# Fitting an antibody to a bacterial DUF559 domain

A tryptophan sits one helical turn from another tryptophan on our target, a bacterial DUF559 domain-containing protein. Beside this pair lie short strands, loops and further helices, which together form the site for an antibody Fv.

Target sequence: MIEGELAYPDLSWPELRVGLEYNGEIHLLDRRTYGTEMNRIRTFQDHGWDLNILVLDDLEDPALRWKWIQWLAEKLNRRSQRAG

Starting antibody: VH: DVQLQESGPSLVKPSQTLSLTCSVTGDSITSGYWSWIRKFPGNRLEYMGYVDYSGDTLYNPSLKSRISITRDTSKNQYYLDLNSVTTEDTATYYCANLRRDYWGQGTLVTVSA VL: DIVLTQSPATLSVTPGNSVSLSCRASQSVAFKLHWYQQKSHESPRLLIKYASILASGIPSRFSGSGSGTDFTLSINSVETEDFGMYFCQQSFFPLKTFGGGTKLEIK

The predicted pose of the binder on its target:
């Protein structure tokens, strides 16, 4: 099970396949680690997840905060309707 | 006002190292992400990499063995070194902070024998 | 690497008409897709950030839409000052990528 062997996103709704990943420091790693994290994200996307990667600016800028909150609300609402 | 200004040679010979400086005024390079981007003849843009607020870097894998981005916080400058250039490295080079929409004016570097 | 494919490569338009430019990502970038304009001999100028947020100082005739893999830049009532190159750029991953560009020219 691919998802069962990978760490879930930092904040996730696995039954709805929606998640948020905070990636403030992860891009600072070497190329091998960067490639591995990109492959992990791609694997979740290939298995139907809606993911967003947040950086510090997404949390601190009010306009960007509104954007990802609205993105999240839209994805959870749409996924809940399909599941119900 | 924030200004980014590229400086360096406009002509470099093949196999040499292309070295550019970005001088930043009006903001500190100890905050945010500071990038090099180039535009080839034919209008293709390539993101080369960045140095961040802590001095860590990310490089485009296509340039990994040739690229170095460094900084000097006391001068509020950051630098591009691109080793072993060929004529395919002829481009206009920009320094930029994409998140804050800061761009230098660009400097054309021609690699020619 | 995320590939951004822009279409059409060239778009000829009579001033006053409206146009739409397309950017398609090879995988989802959520809403982290930005649009730039670049005129000859100038640096790129941010038009739209995060798919749909108009950048500071940009006329309201510019707008953006889309999420995931399909994005559109719209210019309502094109003005002569609008011709030039248009690029999309993703910031979903730390390694940024640009689209190949669309040239907007006067018909």
């Amino acid at each position: 099970m691919i998802e069962g062997e990978l760490a879930y996103p930092d904040l996730s709704w696995p039954e709805l396949r929606v998640g948020l990943e905070y990636n403030g420091e992860i891009h600072l790693l070497d190329r091998r680690t960067y490639g591995t994290e990109m492959n992990r994200i791609r694997t979740f996307q290939d298995h139907g997840w809606d993911l967003n990667i947040l950086v510090l600016d997404d949390l601190e800028d009010p306009a960007l905060r509104w954007k990802w909150i609205q993105w999240l609300a839209e994805k959870l609402n749409r996924r809940s309707q399909r599941a119900g | 006002d924030v200004q980014l200004q590229e400086s360096g040679p406009s002509l470099v010979k093949p196999s040499q190292t292309l070295s550019l400086t970005c001088s930043v005024t009006g903001d500190s390079i100890t905050s945010g992400y500071w990038s090099w981007i180039r535009k080839f003849p034919g209008n293709r843009l390539e993101y080369m990499g960045y140095v961040d607020y802590s001095g860590d870097t990310l490089y485009n894998p296509s340039l990994k063995s040739r690229i170095s981005i460094t900084r000097d916080t006391s001068k509020n400058q950051y630098y591009l070194d691109l080793n072993s250039v060929t004529t395919e490295d002829t481009a206009t080079y920009y320094c930029a902070n994409l998140r804050r929409d800061y761009w230098g004016q660009g400097t054309l570097v021609t690699v020619s024998a | 690497d995320i590939v951004l494919t822009q279409s059409p490569a060239t778009l000829s338009v009579t001033p006053g008409n409206s146009v739409s430019l397309s950017c398609r990502a090879s995988q989802s970038v959520a809403f982290k897709l930005h649009w730039y304009q670049q005129k000859s001999h100038e640096s790129p100028r941010l038009l739209i950030k995060y798919a749909s947020i108009l950048a500071s100082g940009i006329p309201s005739r510019f707008s953006g839409s889309g999420s995931g893999t399909d994005f559109t830049l719209s210019i309502n009532s094109v003005e002569t000052e609008d011709f030039g190159m248009y690029f999309c750029q993703q910031s979903f991953f730390p390694l940024k990528t640009f689209g190949g560009g669309t040239k907007l020219e006067i018909k």

Every structure and outcome here is a model's prediction, unverified by experiment. Numbering runs sequentially along each chain. Antibody residues are marked heavy or light, and all others belong to the target. Each variant is built on and compared with the incumbent, the best design so far.

## Variant 1

Good or bad for predicted binding: valine in place of light Phe31, with glutamate in place of light Tyr50?

Result: Very bad. In the incumbent, light Phe31 rests against Asn52, Lys67, Trp68 and Trp71, while light Tyr50 touches Leu64 and makes a backbone hydrogen bond with Lys67. The variant has no reliable pose. Losing both rings probably leaves this helical face poorly covered.

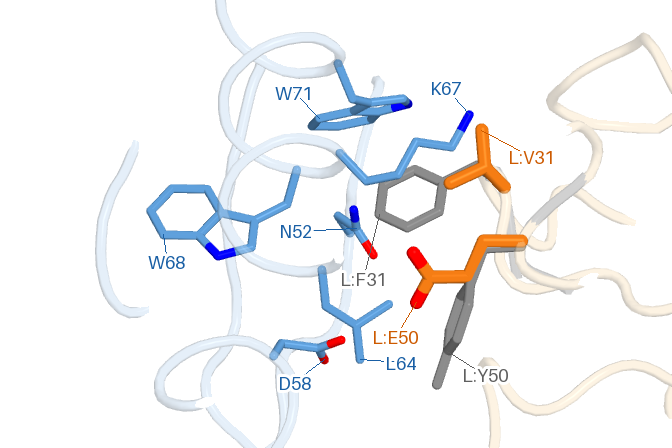
Valine at light 31 and glutamate at light 50, overlaid on the earlier pose near Lys67, Trp68 and Trp71, with old side chains gray, new ones orange and target residues blue. The close-ups each come from a single predicted structure, whose polar contacts are dashed; the text follows the consensus of the predictions, so the two can differ.

## Variant 2

Does predicted binding improve or worsen with phenylalanine in place of light Pro94 and aspartate in place of light Leu95?

Result: It worsens sharply. Both original CDR-L3 residues meet Tyr34, the proline by packing and the leucine through a backbone hydrogen bond. The model cannot place the variant confidently. Added bulk, a new charge or the loss of proline's rigidity could each disturb the loop.

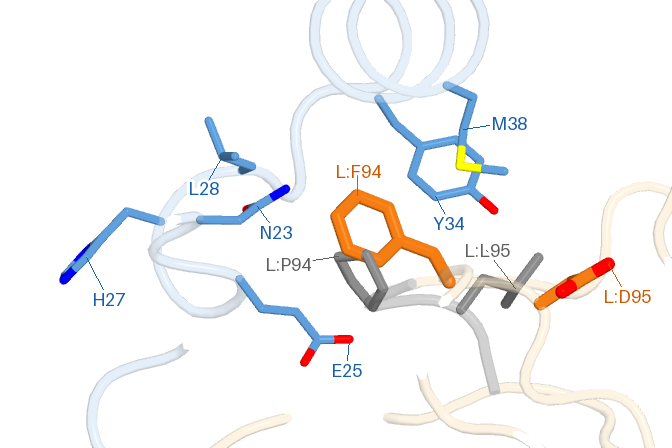
Phenylalanine at light 94 and aspartate at light 95, with Leu28, Tyr34 and Met38.

## Variant 3

Is a variant with lysine in place of heavy Asp56 and phenylalanine in place of light Lys32 predicted to improve on the incumbent?

Result: No, a long step backward. Heavy Asp56 only grazes Leu28, but light Lys32 forms a salt bridge with Asp58 and a hydrogen bond to the Ile53 backbone. Phenylalanine can make neither, which may explain why no dependable pose emerges.

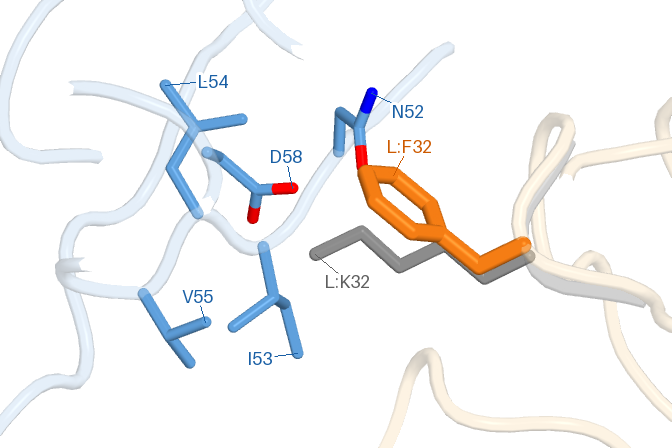
Phenylalanine at light 32, overlaid on the earlier pose near Ile53 and Asp58.

## Variant 4

Are alanines in place of light Ser52 and light Pro94 good or bad for modelled binding?

Result: Bad, by a wide margin. The serine hydrogen-bonds to Lys67 and the proline leans on Tyr34. Alanine offers neither hydroxyl nor ring, and the docking becomes uncertain. Either loss could be responsible.

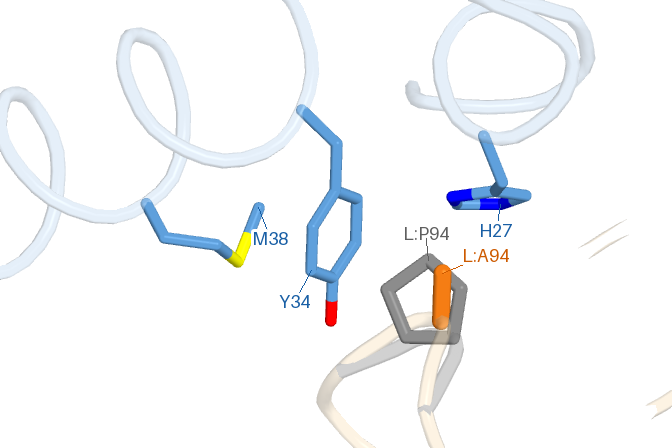
Alanine at light 94, overlaid on the earlier pose near Tyr34 and Met38.

## Variant 5

Do isoleucine in place of heavy Asp56 and tryptophan in place of heavy Leu58 strengthen or weaken predicted binding?

Result: They weaken it greatly. Heavy Asp56 contributes little contact, whereas heavy Leu58 packs against Tyr34. Tryptophan may be too bulky there, though without a trustworthy pose this remains a guess.

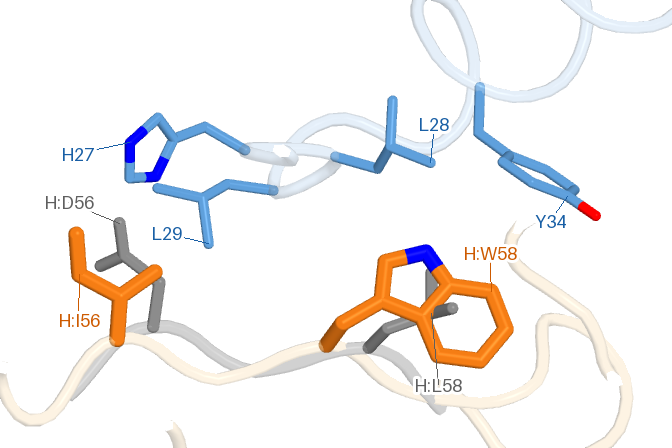
Isoleucine at heavy 56 and tryptophan at heavy 58, with Leu28 and Tyr34.

## Variant 6

Should we expect an improvement from serine in place of heavy Tyr33 and tyrosine in place of heavy Asp52?

Result: No, the prediction is roughly equal. Heavy 33 has no steady contact before or after. At heavy 52, a brush with Leu28 gives way to a hydrogen bond with Glu25 and packing on Glu25, Ile26 and Leu29. The added contacts bring no clear gain, so the starting design remains the incumbent.

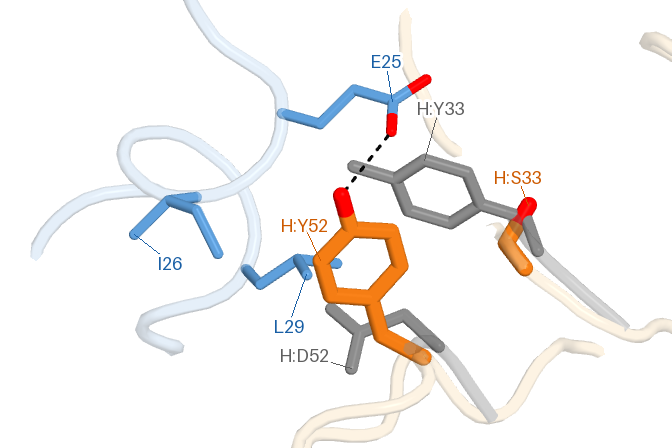
Tyrosine at heavy 52 and serine at heavy 33 near Glu25, Ile26 and Leu29, with the old antibody overlaid on the new pose.

## Variant 7

Good or bad in the model: methionine in place of light Phe31, with valine in place of light Ile53?

Result: Very bad, with no settled pose. Methionine is hydrophobic but lacks the flat face that phenylalanine presents to Trp68 and Trp71. Valine also shortens a side chain that lies against Lys67. Both mutations plausibly loosen the fit to this helix.

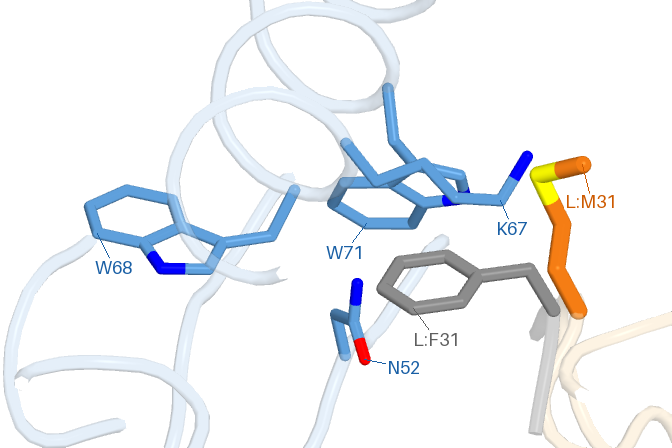
Methionine at light 31, with Asn52, Lys67, Trp68 and Trp71.

## Variant 8

Does computed binding improve or worsen with threonine in place of heavy Tyr33 and tryptophan in place of heavy Tyr53?

Result: It worsens greatly. Heavy Tyr33 has no lasting contact and heavy Tyr53 merely skims Glu25, yet the variant cannot be docked with confidence. The contacts do not explain this.

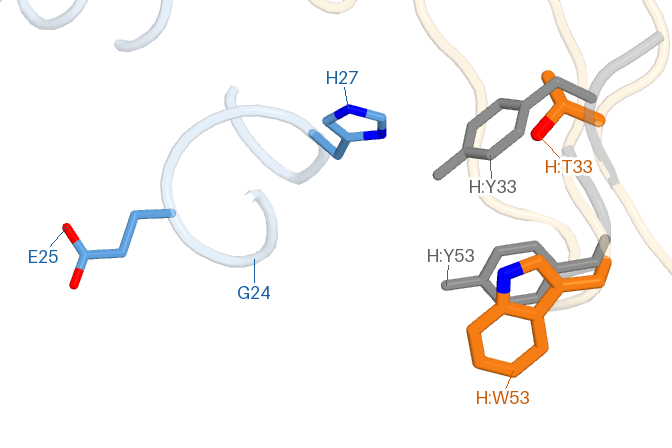
Threonine at heavy 33 and tryptophan at heavy 53, with Glu25 and His27.

## Variant 9

Are valine in place of heavy Arg99 and histidine in place of light Gln27 predicted to beat the incumbent?

Result: No, a step backward. Heavy Arg99 forms salt bridges with Asp57 and Asp61, and light Gln27 hydrogen-bonds to Arg42 and Gln45. Valine has no charge to offer, and histidine may not reproduce glutamine's bonding geometry. The new pose is uncertain.

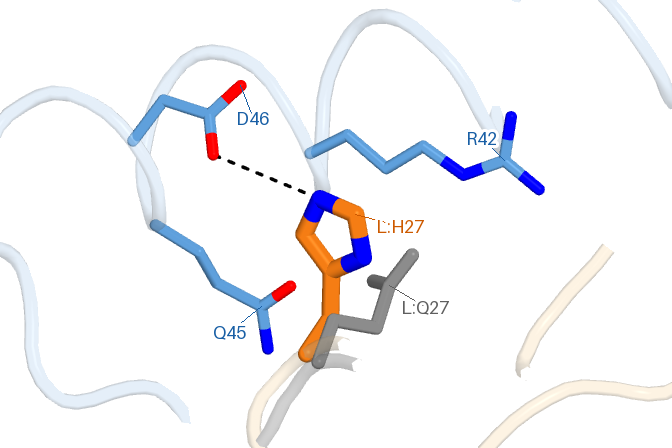
Histidine at light 27, with Arg42, Gln45 and Asp46.

## Variant 10

Good or bad for expected binding: asparagine in place of heavy Tyr50, with glutamine in place of light Ser52?

Result: Decidedly bad, and the model finds no convincing arrangement. Heavy Tyr50 hardly reaches Leu28, while light Ser52 bonds to Lys67. Glutamine may be too long to keep that bond, or the heavy chain may need its ring for support.

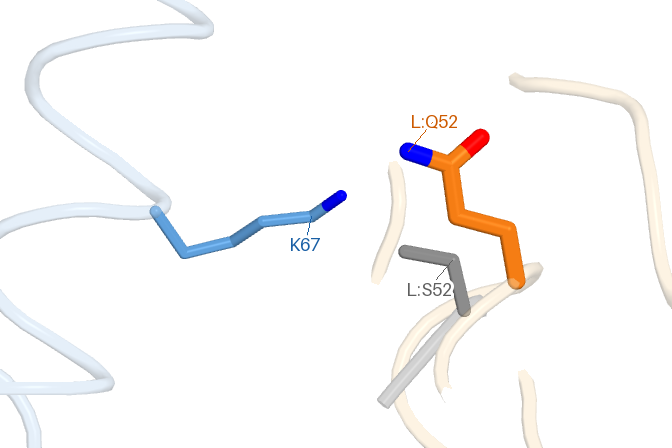
Glutamine at light 52, with Lys67.

## Variant 11

Do arginine in place of heavy Tyr53 and tyrosine in place of light Phe31 improve or worsen predicted binding?

Result: They improve it. Arginine turns a glancing contact with Glu25 into a salt bridge. Tyrosine keeps the packing on Asn52, Lys67, Trp68 and Trp71 and adds a hydrogen bond to Asn52. Nearby the arginine, heavy Asp56 now packs on His27. Both mutations look chemically well matched, though their shares cannot be separated. This variant becomes the incumbent.

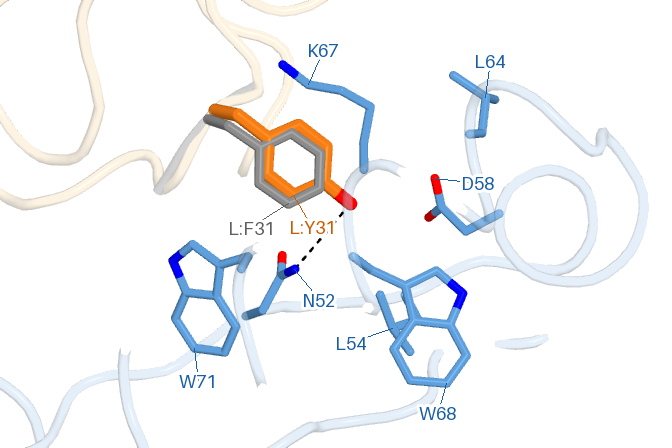
Tyrosine at light 31, with Asn52, Lys67, Trp68 and Trp71.

## Variant 12

Is a variant with glutamate in place of heavy Tyr33 and phenylalanine in place of heavy Tyr50 an improvement in the model?

Result: Yes, an improvement. Heavy 33 goes from grazing Glu25 to no steady contact. Heavy 50, out of steady reach in the incumbent, now packs on Leu28, and heavy Arg99 regains a salt bridge with Asp61. Dropping the hydroxyl may suit the ring to its nonpolar neighbour. Both mutations carry forward.

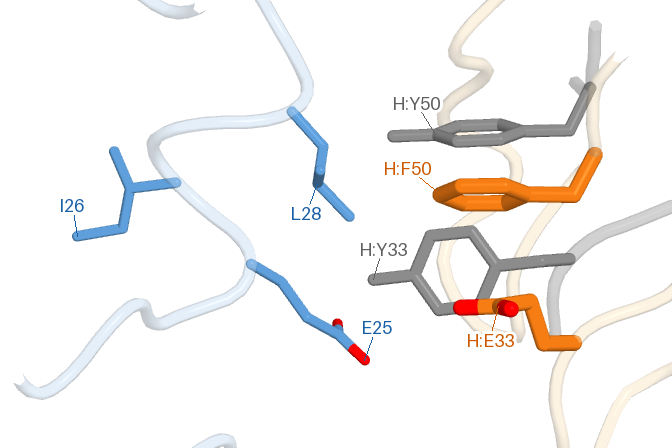
Glutamate at heavy 33 and phenylalanine at heavy 50, with Glu25, Ile26 and Leu28.

## Variant 13

Good or bad for predicted binding: lysine in place of heavy Asp56, with valine in place of light Leu95?

Result: Good. Heavy 56 trades a faint contact with Leu29 for faint ones with Glu25 and His27, and a positive charge may suit that acidic spot. Valine preserves the backbone hydrogen bond and packing with Tyr34. Heavy Pro61 gains contact with Tyr34, and light Pro94 with Met38. Both mutations join the incumbent. The same lysine appeared in variant 3, which points to the loss of light Lys32 as the likelier trouble there.

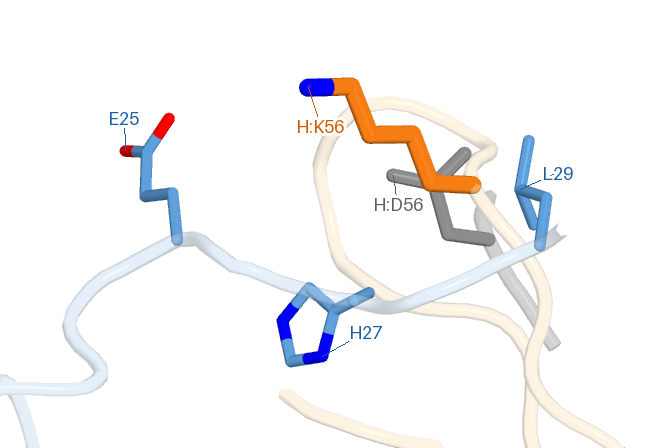
Lysine at heavy 56, with Glu25, His27 and Leu29.

## Variant 14

Does modelled binding improve or worsen with isoleucine in place of light Phe92 and leucine in place of light Pro94?

Result: It worsens severely, leaving no credible pose. Light Phe92 spans Ile41, Leu51, Asn52 and Ile53, a patch that isoleucine may be too small to cover. Light Pro94 fits against Tyr34 and Met38. Every variant replacing it fares badly, although always alongside another mutation.

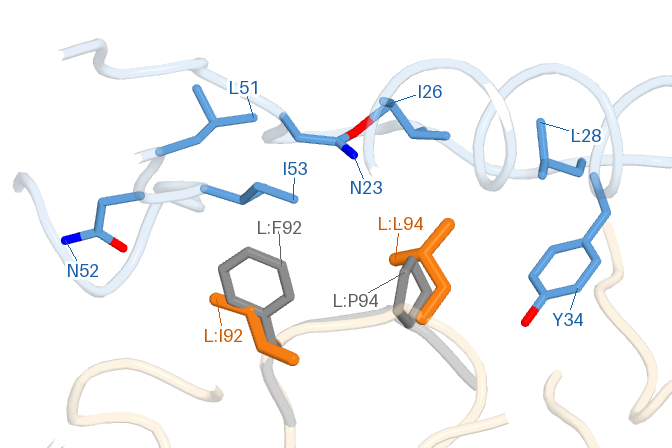
Isoleucine at light 92 and leucine at light 94, with Tyr34, Leu51, Asn52 and Ile53.

## Variant 15

Are arginine in place of heavy Leu58 and histidine in place of light Tyr31 predicted to improve on the incumbent?

Result: No, a large step backward. Arginine still packs on Leu28 and Tyr34, but brings a charge to a hydrophobic contact. Histidine keeps the hydrogen bond to Asn52 and touches Lys67 and Trp68, yet loses packing on Asn52 and Trp71 and a hydrogen bond to the Trp68 backbone. Light Ala30 picks up Asn52, while light Pro94 loses Met38. The smaller ring probably fills the site less well, though arginine may share the blame.

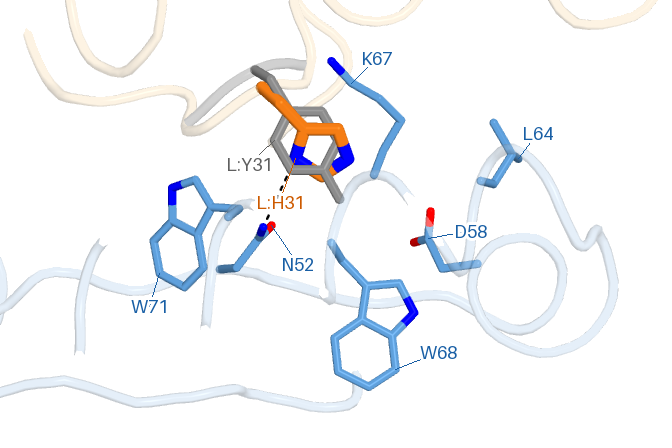
Histidine at light 31, with Asn52, Lys67, Trp68 and Trp71.

## The overall best

Variant 13 is predicted to bind far better than the starting design, with a confidently modelled interface. It carries heavy Glu33, Phe50, Arg53 and Lys56, and light Tyr31 and Val95. In its final model, heavy Phe50 packs on His27, and heavy Asp52 hydrogen-bonds to that same residue.

Final antibody: VH: DVQLQESGPSLVKPSQTLSLTCSVTGDSITSGEWSWIRKFPGNRLEYMGFVDRSGKTLYNPSLKSRISITRDTSKNQYYLDLNSVTTEDTATYYCANLRRDYWGQGTLVTVSA VL: DIVLTQSPATLSVTPGNSVSLSCRASQSVAYKLHWYQQKSHESPRLLIKYASILASGIPSRFSGSGSGTDFTLSINSVETEDFGMYFCQQSFFPVKTFGGGTKLEIK

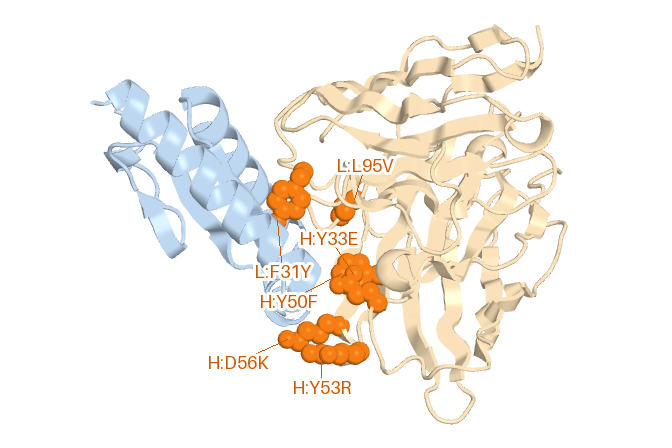
The final complex, with the target pale blue, the antibody pale orange and side chains that differ from the start as orange spheres.

## What this target wants

The predictions favor a large aromatic ring at light 31 against Trp68 and Trp71, with tyrosine also bonding to Asn52. Light Tyr50, Ser52 and Ile53 surround neighbouring Lys67. In CDR-L3, light Phe92 and Phe93 cover the hydrophobic patch around Ile41 and Ile53, while light Pro94 and Val95 meet Tyr34. Heavy Leu58 and a phenylalanine at heavy 50 supply nonpolar contact with Tyr34 and the loop holding His27 and Leu28.

They also favor positive side chains facing the target's acids: heavy Arg53 at Glu25, heavy Arg99 at Asp57 and light Lys32 at Asp58. Light Gln27 supplies a hydrogen bond to Gln45.

The models argue against shrinking the light chain's contacting rings, replacing light Pro94 or Ser52, removing salt bridges, or putting bulk or charge at heavy 58. Because mutations come in pairs throughout, each single-position preference remains an inference.